Design review: a 76-residue minibinder against a Sigma-70-like protein

The target is a Sigma-70-like protein from Paracoccus, and the sequence shown may be one domain of it.

Target sequence: MTEQAPLHKFQITVETATGCVTHVVRAATKQAAMERALRPYPGALVVRVDHLSEVADAPKIVRLRPADRARREMIGILRGRGYSLADIAEALNISVERALTLLEAA

Starting binder sequence, the first parent sequence: SSKFDHLSSKELEEKMKKLFEYMKNIPDEKFREKMEMAFDLYNVWAEKGNSDPEIYNTKKSVLVSLLKEKIDKKNQ

Computed backbone of the complex, before any changes:
């Protein structure tokens, strides 16, 4: 599992409780870029995505599987809304240990 | 790999709309099964390079609402 996708630069605007924040994020896919931009702001919304460039000499990123990225995103949002990890894990049909692992994954 | 990889973005959006609506009123056993399908559809759709954040936010919001309501019902 040493092969990695090339990175791209994305400009992501998220709407947070205190206003819109714009980030330039490097990621292999648009979905990964959006997830990274949202990570500091649980419950925020992506309001704009712009692909800026392909990064020919960018560092490789080891990614979660696509399904696991979606799970991590949902866990983060629900945690930010005050739900317990145990309740979230049960709704997602995963163990609490798995949910914690997804939260801690890069 | 997913059995939905061959569908267009529009087909995926329609399948998600139907599935998410169906999931609002089903028993817990079926909800678990359909949640796996919902994540599969959502991820395949997202990976196809959807550039419209409004559609992304809408699909995300519905999926969050399904999970939220599942948790809320269990805690009754």
């Amino acid at each position: 599992m040493t092969e990695q996708a090339p990175l791209h630069k994305f400009q992501i605007t998220v709407e947070t409780a205190t206003g819109c924040v714009t980030h330039v994020v490097r990621a292999a896919t648009k979905q990964a870029a959006m997830e990274r931009a949202l990570r500091p702001y649980p419950g925020a919304l992506v309001v704009r995505v712009d692909h800026l460039s392909e990064v020919a000499d960018a560092p490789k990123i080891v990614r979660l599987r696509p399904a696991d990225r979606a799970r991590r995103e949902m866990i983060g949002i629900l945690r930010g809304r005050g739900y317990s990890l145990a309740d979230i894990a049960e709704a997602l049909n995963i163990s609490v240990e798995r949910a914690l692992t997804l939260l801690e994954a890069a | 790999s997913s059995k939905f990889d061959h569908l267009s973005s529009k087909e995926l959006e329609e399948k998600m709309k139907k599935l998410f609506e169906y999931m609002k009123n089903i028993p817990d056993e079926k909800f678990r099964e359909k949640m796996e399908m919902a994540f599969d559809l959502y991820n395949v759709w997202a990976e196809k390079g959807n550039s419209d954040p409004e559609i992304y936010n809408t699909k995300k919001s519905v999926l969050v609402s399904l999970l939220k309501e599942k948790i809320d019902k269990k805690n009754q």

Every structure and every change in binding described here is predicted by computation, not measured.

1. Step 1 makes two replacements in the binder, E36Q in helix 2 and P53K in helix 3. With E36Q and P53K together, binding is predicted to come out weaker than for the parent sequence. In the parent, the binder's Glu36 forms a salt bridge with the target's Arg71, and its Pro53 rests against the target's Val46 and Val47. The model gives no reliable placement for either new side chain, so their contacts cannot be read. A plausible reason is charge: glutamine is neutral and cannot keep the salt bridge, while lysine brings a charge to a nonpolar spot. The two replacements are not separated, so neither can be blamed alone. The starting sequence remains the parent.

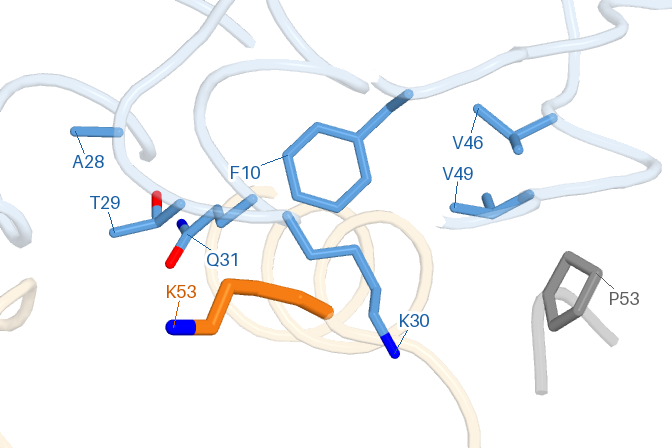
Close-up of P53K laid onto the earlier design's pose, with the old side chain gray, the new one orange and target residues including Val46, Gln31 and Lys30 blue. Only one of the repeated predictions is pictured each time, with dashes for its possible hydrogen bonds; only those that persist from model to model count as bonds in the text.

2. Step 2 makes one replacement, K60Y, in helix 3. Relative to the parent sequence, K60Y is predicted to disfavor complex formation with the target, and by a large margin. Lys60 is a busy residue in the parent. It forms a salt bridge with the target's Glu73, hydrogen-bonds to the backbone of Ala44, and lies along Glu73, Met74 and Ile77. The tyrosine has no dependable modelled position. Tyrosine is large enough to cover nonpolar neighbors but carries no positive charge to pair with Glu73, which probably contributes to the loss. Lys60 stays.

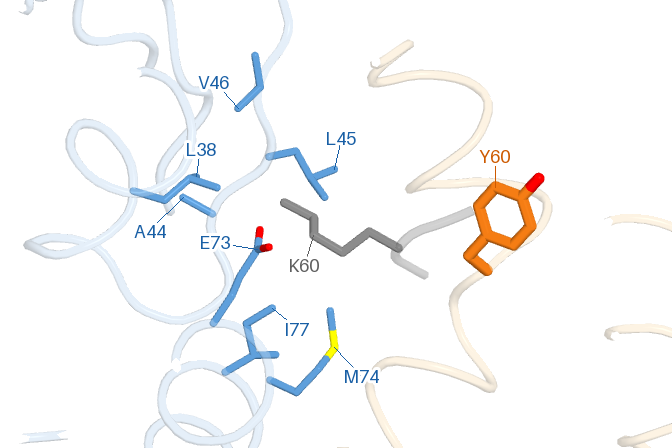
Close-up of K60Y laid onto the earlier design's pose, with the target's Glu73, Met74, Ile77 and Ala44 among the residues drawn.

3. Step 3 makes one replacement, K68I, in helix 3. Introduced into the binder, K68I gives a predicted affinity that is plainly improved. Lys68 touches only the target's Tyr83 in the parent, whereas Ile68 contacts Leu78, Arg81 and Tyr83. Elsewhere, the binder's Glu36 gains a hydrogen bond to the target's Asn93, Asn43 now meets Ala67, and Ala46 meets Pro66. In exchange, Asn43 gives up its hydrogen bond to the backbone of Pro66, and Pro53 loses Val46. The likely benefit is that a nonpolar side chain suits the neighborhood of Leu78 and Tyr83 better than a charged one. K68I is carried forward into the new parent sequence.

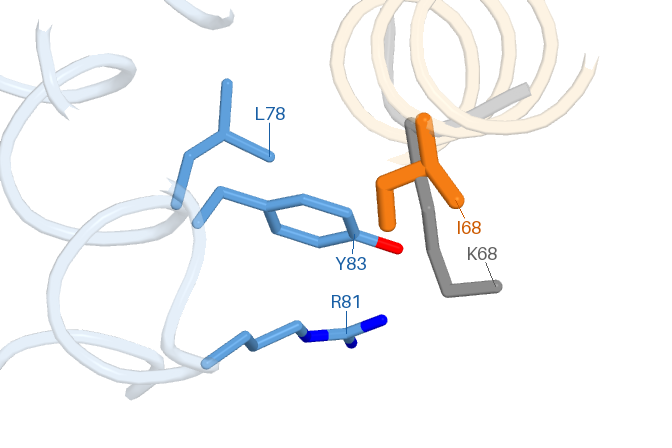
Close-up of K68I beside the target's Leu78, Arg81 and Tyr83.

4. Step 4 makes two replacements, G49E in a loop and L67Y in helix 3. Due to G49E and L67Y together, the interaction is predicted to be severely undermined. Gly49 has no steady contact with the target in the parent. Leu67, by contrast, sits among the target's Met74, Leu78, Ala91 and Leu92, a wholly nonpolar set. Neither new side chain is placed with confidence. Tyrosine is bulkier than leucine and adds a polar hydroxyl, which may fit this greasy site poorly, but the pair leaves open how much the loop glutamate matters. Neither replacement is kept.

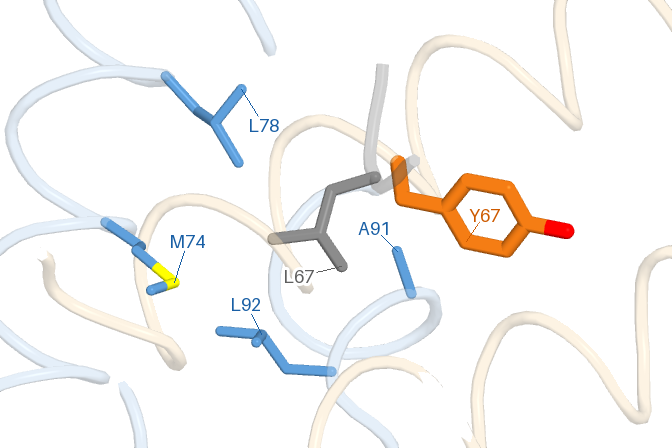
Close-up of L67Y laid onto the earlier design's pose, near the target's Met74, Leu78, Ala91 and Leu92.

5. Step 5 makes one replacement, K60H, in helix 3. With K60H, binding is predicted to come out far weaker than for the parent sequence. Lys60 holds its salt bridge with the target's Glu73 in this parent. His60 still hydrogen-bonds to Glu73 and touches Glu73, Met74 and Ile77, so contact is not what is missing. The salt bridge is gone, though, and the binder's Ala46 also loses Pro66. Histidine is mostly neutral at ordinary pH, and the absence of a full positive charge beside Glu73 is the likeliest reason, one that also fits K60Y. Lys60 stays.

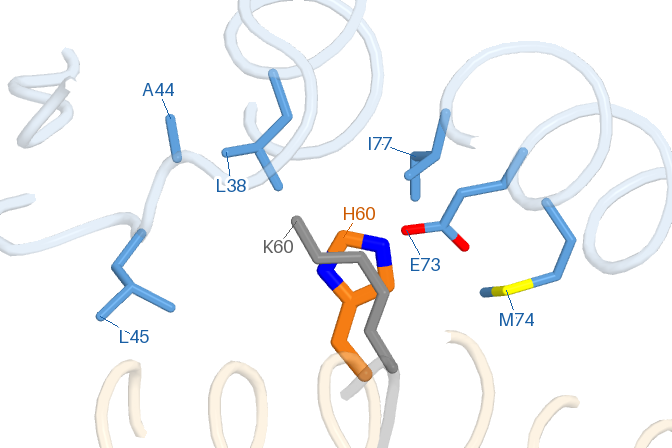
Close-up of K60H, with the target's Glu73, Met74 and Ile77 among the residues drawn.

6. Step 6 makes one replacement, A46L, in helix 2. Relative to the parent sequence, A46L is predicted to disfavor complex formation with the target strongly. Ala46 is a small residue lying against the target's Pro66. The leucine has no trustworthy modelled position, so its contacts cannot be described. Both side chains are nonpolar, which makes size the obvious difference: the larger leucine may simply not fit where alanine does. Ala46 stays.

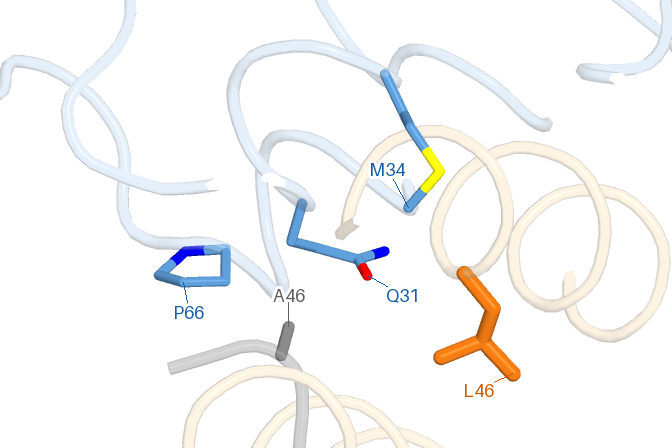
Close-up of A46L laid onto the earlier design's pose, near the target's Pro66, Gln31 and Met34.

7. Step 7 makes two replacements in helix 2, F31N and Y42I. Introduced into the binder together, F31N and Y42I give a predicted affinity that is badly compromised. In the parent, Phe31 only grazes the target's Ala91, while Tyr42 lies against Ala70. Afterwards, neither position has a steady contact, and the whole binder settles in a different pose. Both replacements remove an aromatic ring, which may weaken the hold of this helix, but the shift in pose and the pairing prevent assigning the loss to either one. Phe31 and Tyr42 both stay.

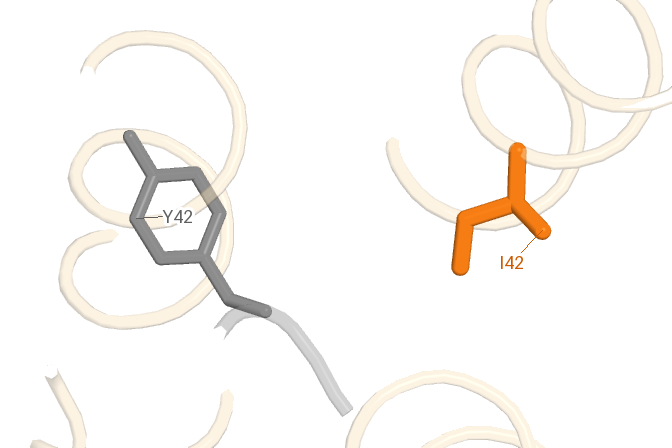
Close-up of Y42I with the old binder laid onto the new pose, where no target residue lies close enough to be drawn.

8. Step 8 makes two replacements in helix 2, M37E and N43Q. Due to M37E and N43Q together, the interaction is predicted to be plainly reinforced. Position 37 has no steady target contact before or after. At position 43, asparagine touches the target's Ala67 and hydrogen-bonds to its backbone; glutamine keeps that hydrogen bond and also reaches Arg65 and Pro66. Nearby, the binder's Glu47 gains a salt bridge with Arg65 but loses its contact with Pro66. Glutamine carries the same amide on a longer side chain, which probably explains the wider reach, though M37E may also contribute to the gain. Both replacements are carried forward.

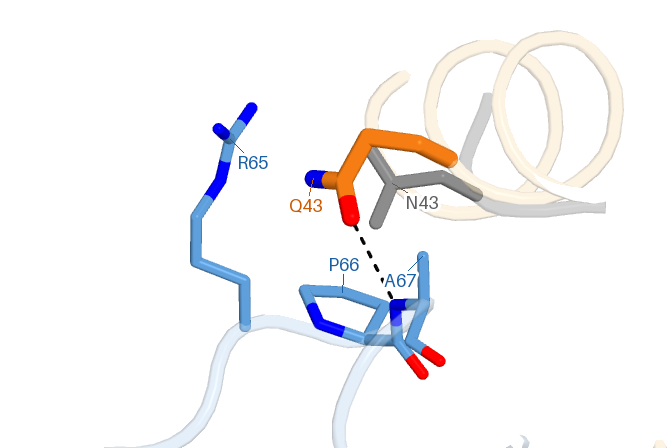
Close-up of N43Q beside the target's Arg65, Pro66 and Ala67.

9. Step 9 makes two replacements in helix 3, Y56S and L67P. With Y56S and L67P together, binding is predicted to come out far weaker than for the parent sequence. Tyr56 lies against the target's Ala70 in the parent, and Leu67 against Leu78, Ala91 and Leu92. Ser56 has no steady contact, Pro67 just brushes Tyr83, and the binder takes up a different pose. Proline tends to disrupt helices, so it is a reasonable suspect, but the pair does not isolate it from the loss of the tyrosine ring. Neither replacement is kept.

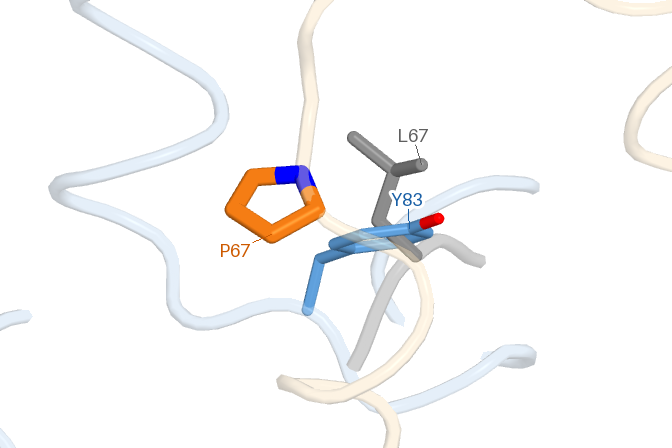
Close-up of L67P with the old binder laid onto the new pose, near the target's Tyr83.

10. Step 10 makes one replacement, Q43K, in helix 2. Relative to the parent sequence, Q43K is predicted to disfavor complex formation with the target, a plain loss. Gln43 contacts Arg65, Pro66 and Ala67 and hydrogen-bonds to the backbone of Ala67. Lys43 keeps only a slight touch on Ala67, and the binder's Glu47 loses its salt bridge with Arg65. Lysine and the target's Arg65 are both positively charged, so repulsion between them is a likely reason. Gln43 stays.

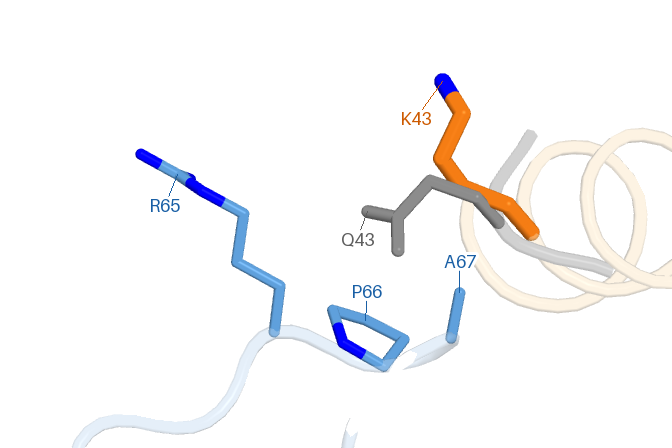
Close-up of Q43K near the target's Arg65, Pro66 and Ala67.

11. Step 11 makes one replacement, Y42D, in helix 2. Introduced into the binder, Y42D gives a predicted affinity that is heavily compromised. Tyr42 now lies against the target's Pro66, Ala67 and Ala70. The aspartate cannot be placed with confidence. Aspartate is small and negatively charged, and it offers little to three nonpolar neighbors, which probably accounts for some of the loss. Here the replacement stands alone, so this position clearly matters in the predictions. Tyr42 stays.

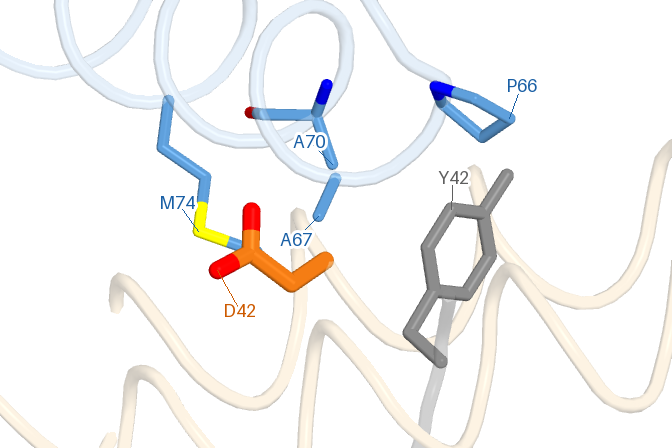
Close-up of Y42D laid onto the earlier design's pose, near the target's Pro66, Ala67, Ala70 and Met74.

12. Step 12 makes one replacement, L67N, in helix 3. Due to L67N, the interaction is predicted to be severely undermined. Leu67 sits against the target's Leu78, Ala91 and Leu92, and the asparagine that takes its place has no reliable modelled contacts. A polar amide among nonpolar side chains is the likely problem. Unlike the earlier changes at position 67, this one is made alone, so the loss can be tied to the position itself. Leu67 stays.

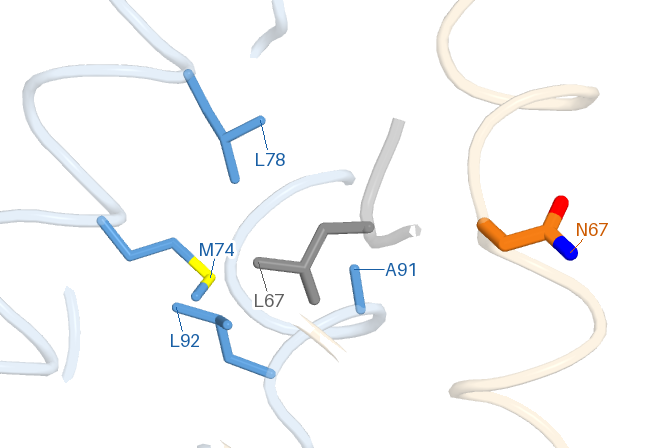
Close-up of L67N near the target's Met74, Leu78, Ala91 and Leu92.

13. Step 13 makes one replacement, Q43L, in helix 2. With Q43L, binding is predicted to come out far weaker than for the parent sequence. Leu43 still touches the target's Pro66 and Ala67, but the contact with Arg65 and the hydrogen bond to the backbone of Ala67 are gone. The binder's neighboring residues loosen too: Phe39 loses Ala67, and Tyr42 loses both Pro66 and Ala67. Leucine has no polar group to make that hydrogen bond, which is a probable part of the cost. Gln43 stays.

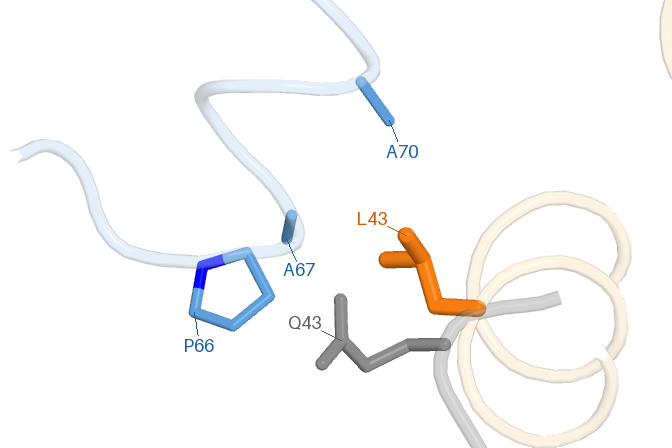
Close-up of Q43L with the old binder laid onto the new pose, near the target's Pro66, Ala67 and Ala70.

14. Step 14 makes one replacement, R32L, in helix 2. Relative to the parent sequence, R32L is predicted to disfavor complex formation with the target by a wide margin. Arg32 lies against the target's Asn93, and Leu32 does the same. The binder's Leu67 even gains Met74, while Phe39 loses Ala67 and Tyr42 loses Pro66 and Ala67. The replacement removes a positive charge, but the model shows no salt bridge at this position, so the contacts do not fully explain so large a drop. Arg32 stays.

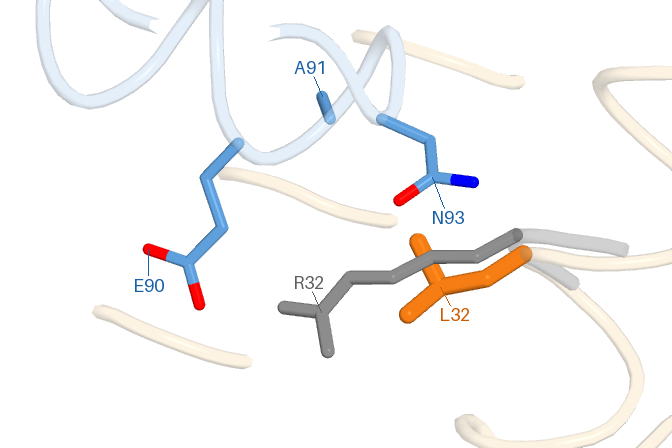
Close-up of R32L near the target's Glu90, Ala91 and Asn93.

15. Step 15 makes one replacement, K59M, in helix 3. Introduced into the binder, K59M gives a predicted affinity that is greatly improved. Lys59 has no steady contact with the target, and Met59 makes only light contact with Ala70 and Met74. Elsewhere, the binder's Glu47 gains Pro66 and Lys70 gains Ala91, while Phe39 loses Ala70 and Tyr42 loses Ala67 and Ala70. A nonpolar side chain should suit Ala70 and Met74 better than a charged one, but such modest contacts do not account for the size of the gain. K59M is carried forward.

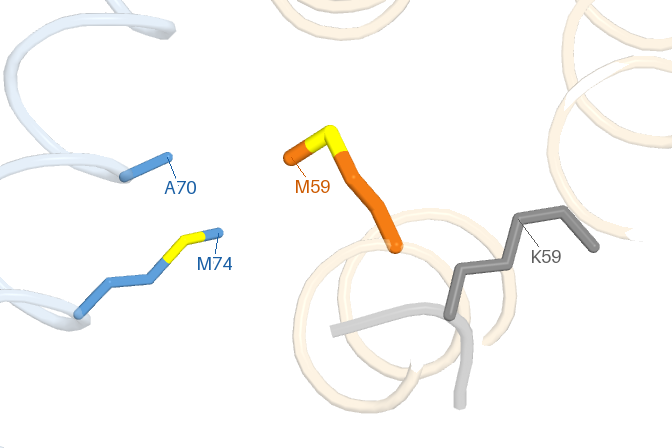
Close-up of K59M near the target's Ala70 and Met74.

16. Step 16 makes one replacement, Y56L, in helix 3. Due to Y56L, the interaction is predicted to be essentially undisturbed. Tyr56 touches the target's Ala70 and Glu73 and hydrogen-bonds to Glu73. Leu56 only skims those two residues and has no hydrogen bond, while the binder's Met59 gains Met74 and Lys60 loses Ile77. Leucine is still sizeable and nonpolar, which may offset the lost polar contact. With no predicted advantage, the replacement is not carried forward, and Tyr56 stays.

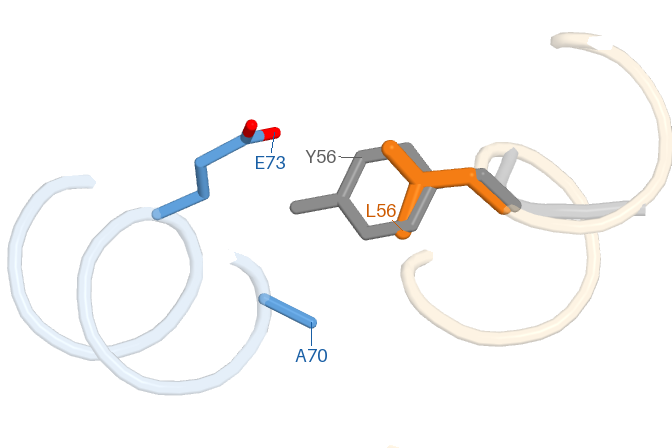
Close-up of Y56L with the old binder laid onto the new pose, near the target's Ala70 and Glu73.

The best design overall is the product of step 15. It carries M37E, N43Q, K59M and K68I, and is predicted to bind far better than the starting sequence.

Final binder sequence: SSKFDHLSSKELEEKMKKLFEYMKNIPDEKFREKMEEAFDLYQVWAEKGNSDPEIYNTMKSVLVSLLIEKIDKKNQ

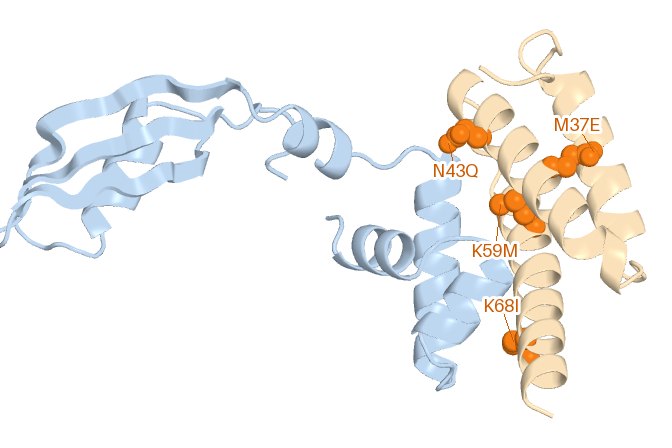
The whole final complex, with the target pale blue, the binder pale orange and the side chains that differ from the start shown as orange spheres.

What this target wants from a binder, as far as the predictions go, is a nonpolar core with a few well-placed polar partners around it. Position 67 carries much of that core. It faces the target's Leu78, Ala91 and Leu92, and the predictions favor leucine there; asparagine alone is costly, and tyrosine and proline each appear in a losing pair. Beside it, position 68 favors isoleucine over lysine, against Leu78, Arg81 and Tyr83. Position 59 favors methionine over lysine near Ala70 and Met74, although the contacts do not show why the gain is so large.

Position 60 needs a lysine to pair with Glu73. Tyrosine and histidine both fail there, even though histidine keeps a hydrogen bond to the same residue. Position 43 favors glutamine, which reaches Arg65, Pro66 and Ala67 and bonds to the backbone of Ala67; lysine and leucine both do worse. Its advantage over asparagine is less certain, because that change came together with M37E.

Position 42 favors tyrosine against the nonpolar patch around Pro66. Aspartate is clearly unfavorable, while isoleucine was tried only alongside the loss of Phe31. Position 46 favors a small alanine next to Pro66, and leucine is predicted to cost a great deal. Arginine is worth keeping at position 32, though the reason is unclear. Position 56 is more forgiving: leucine does about as well as tyrosine, and serine was tested only together with a proline at position 67.

The things to avoid are therefore polar or charged side chains facing the nonpolar core, extra bulk beside Pro66, added positive charge near Arg65, and loss of the positive charge that faces Glu73. The salt bridge from Glu36 to Arg71 and the contact of Pro53 with the valines may also matter, but those positions were changed only together, so that advice remains tentative.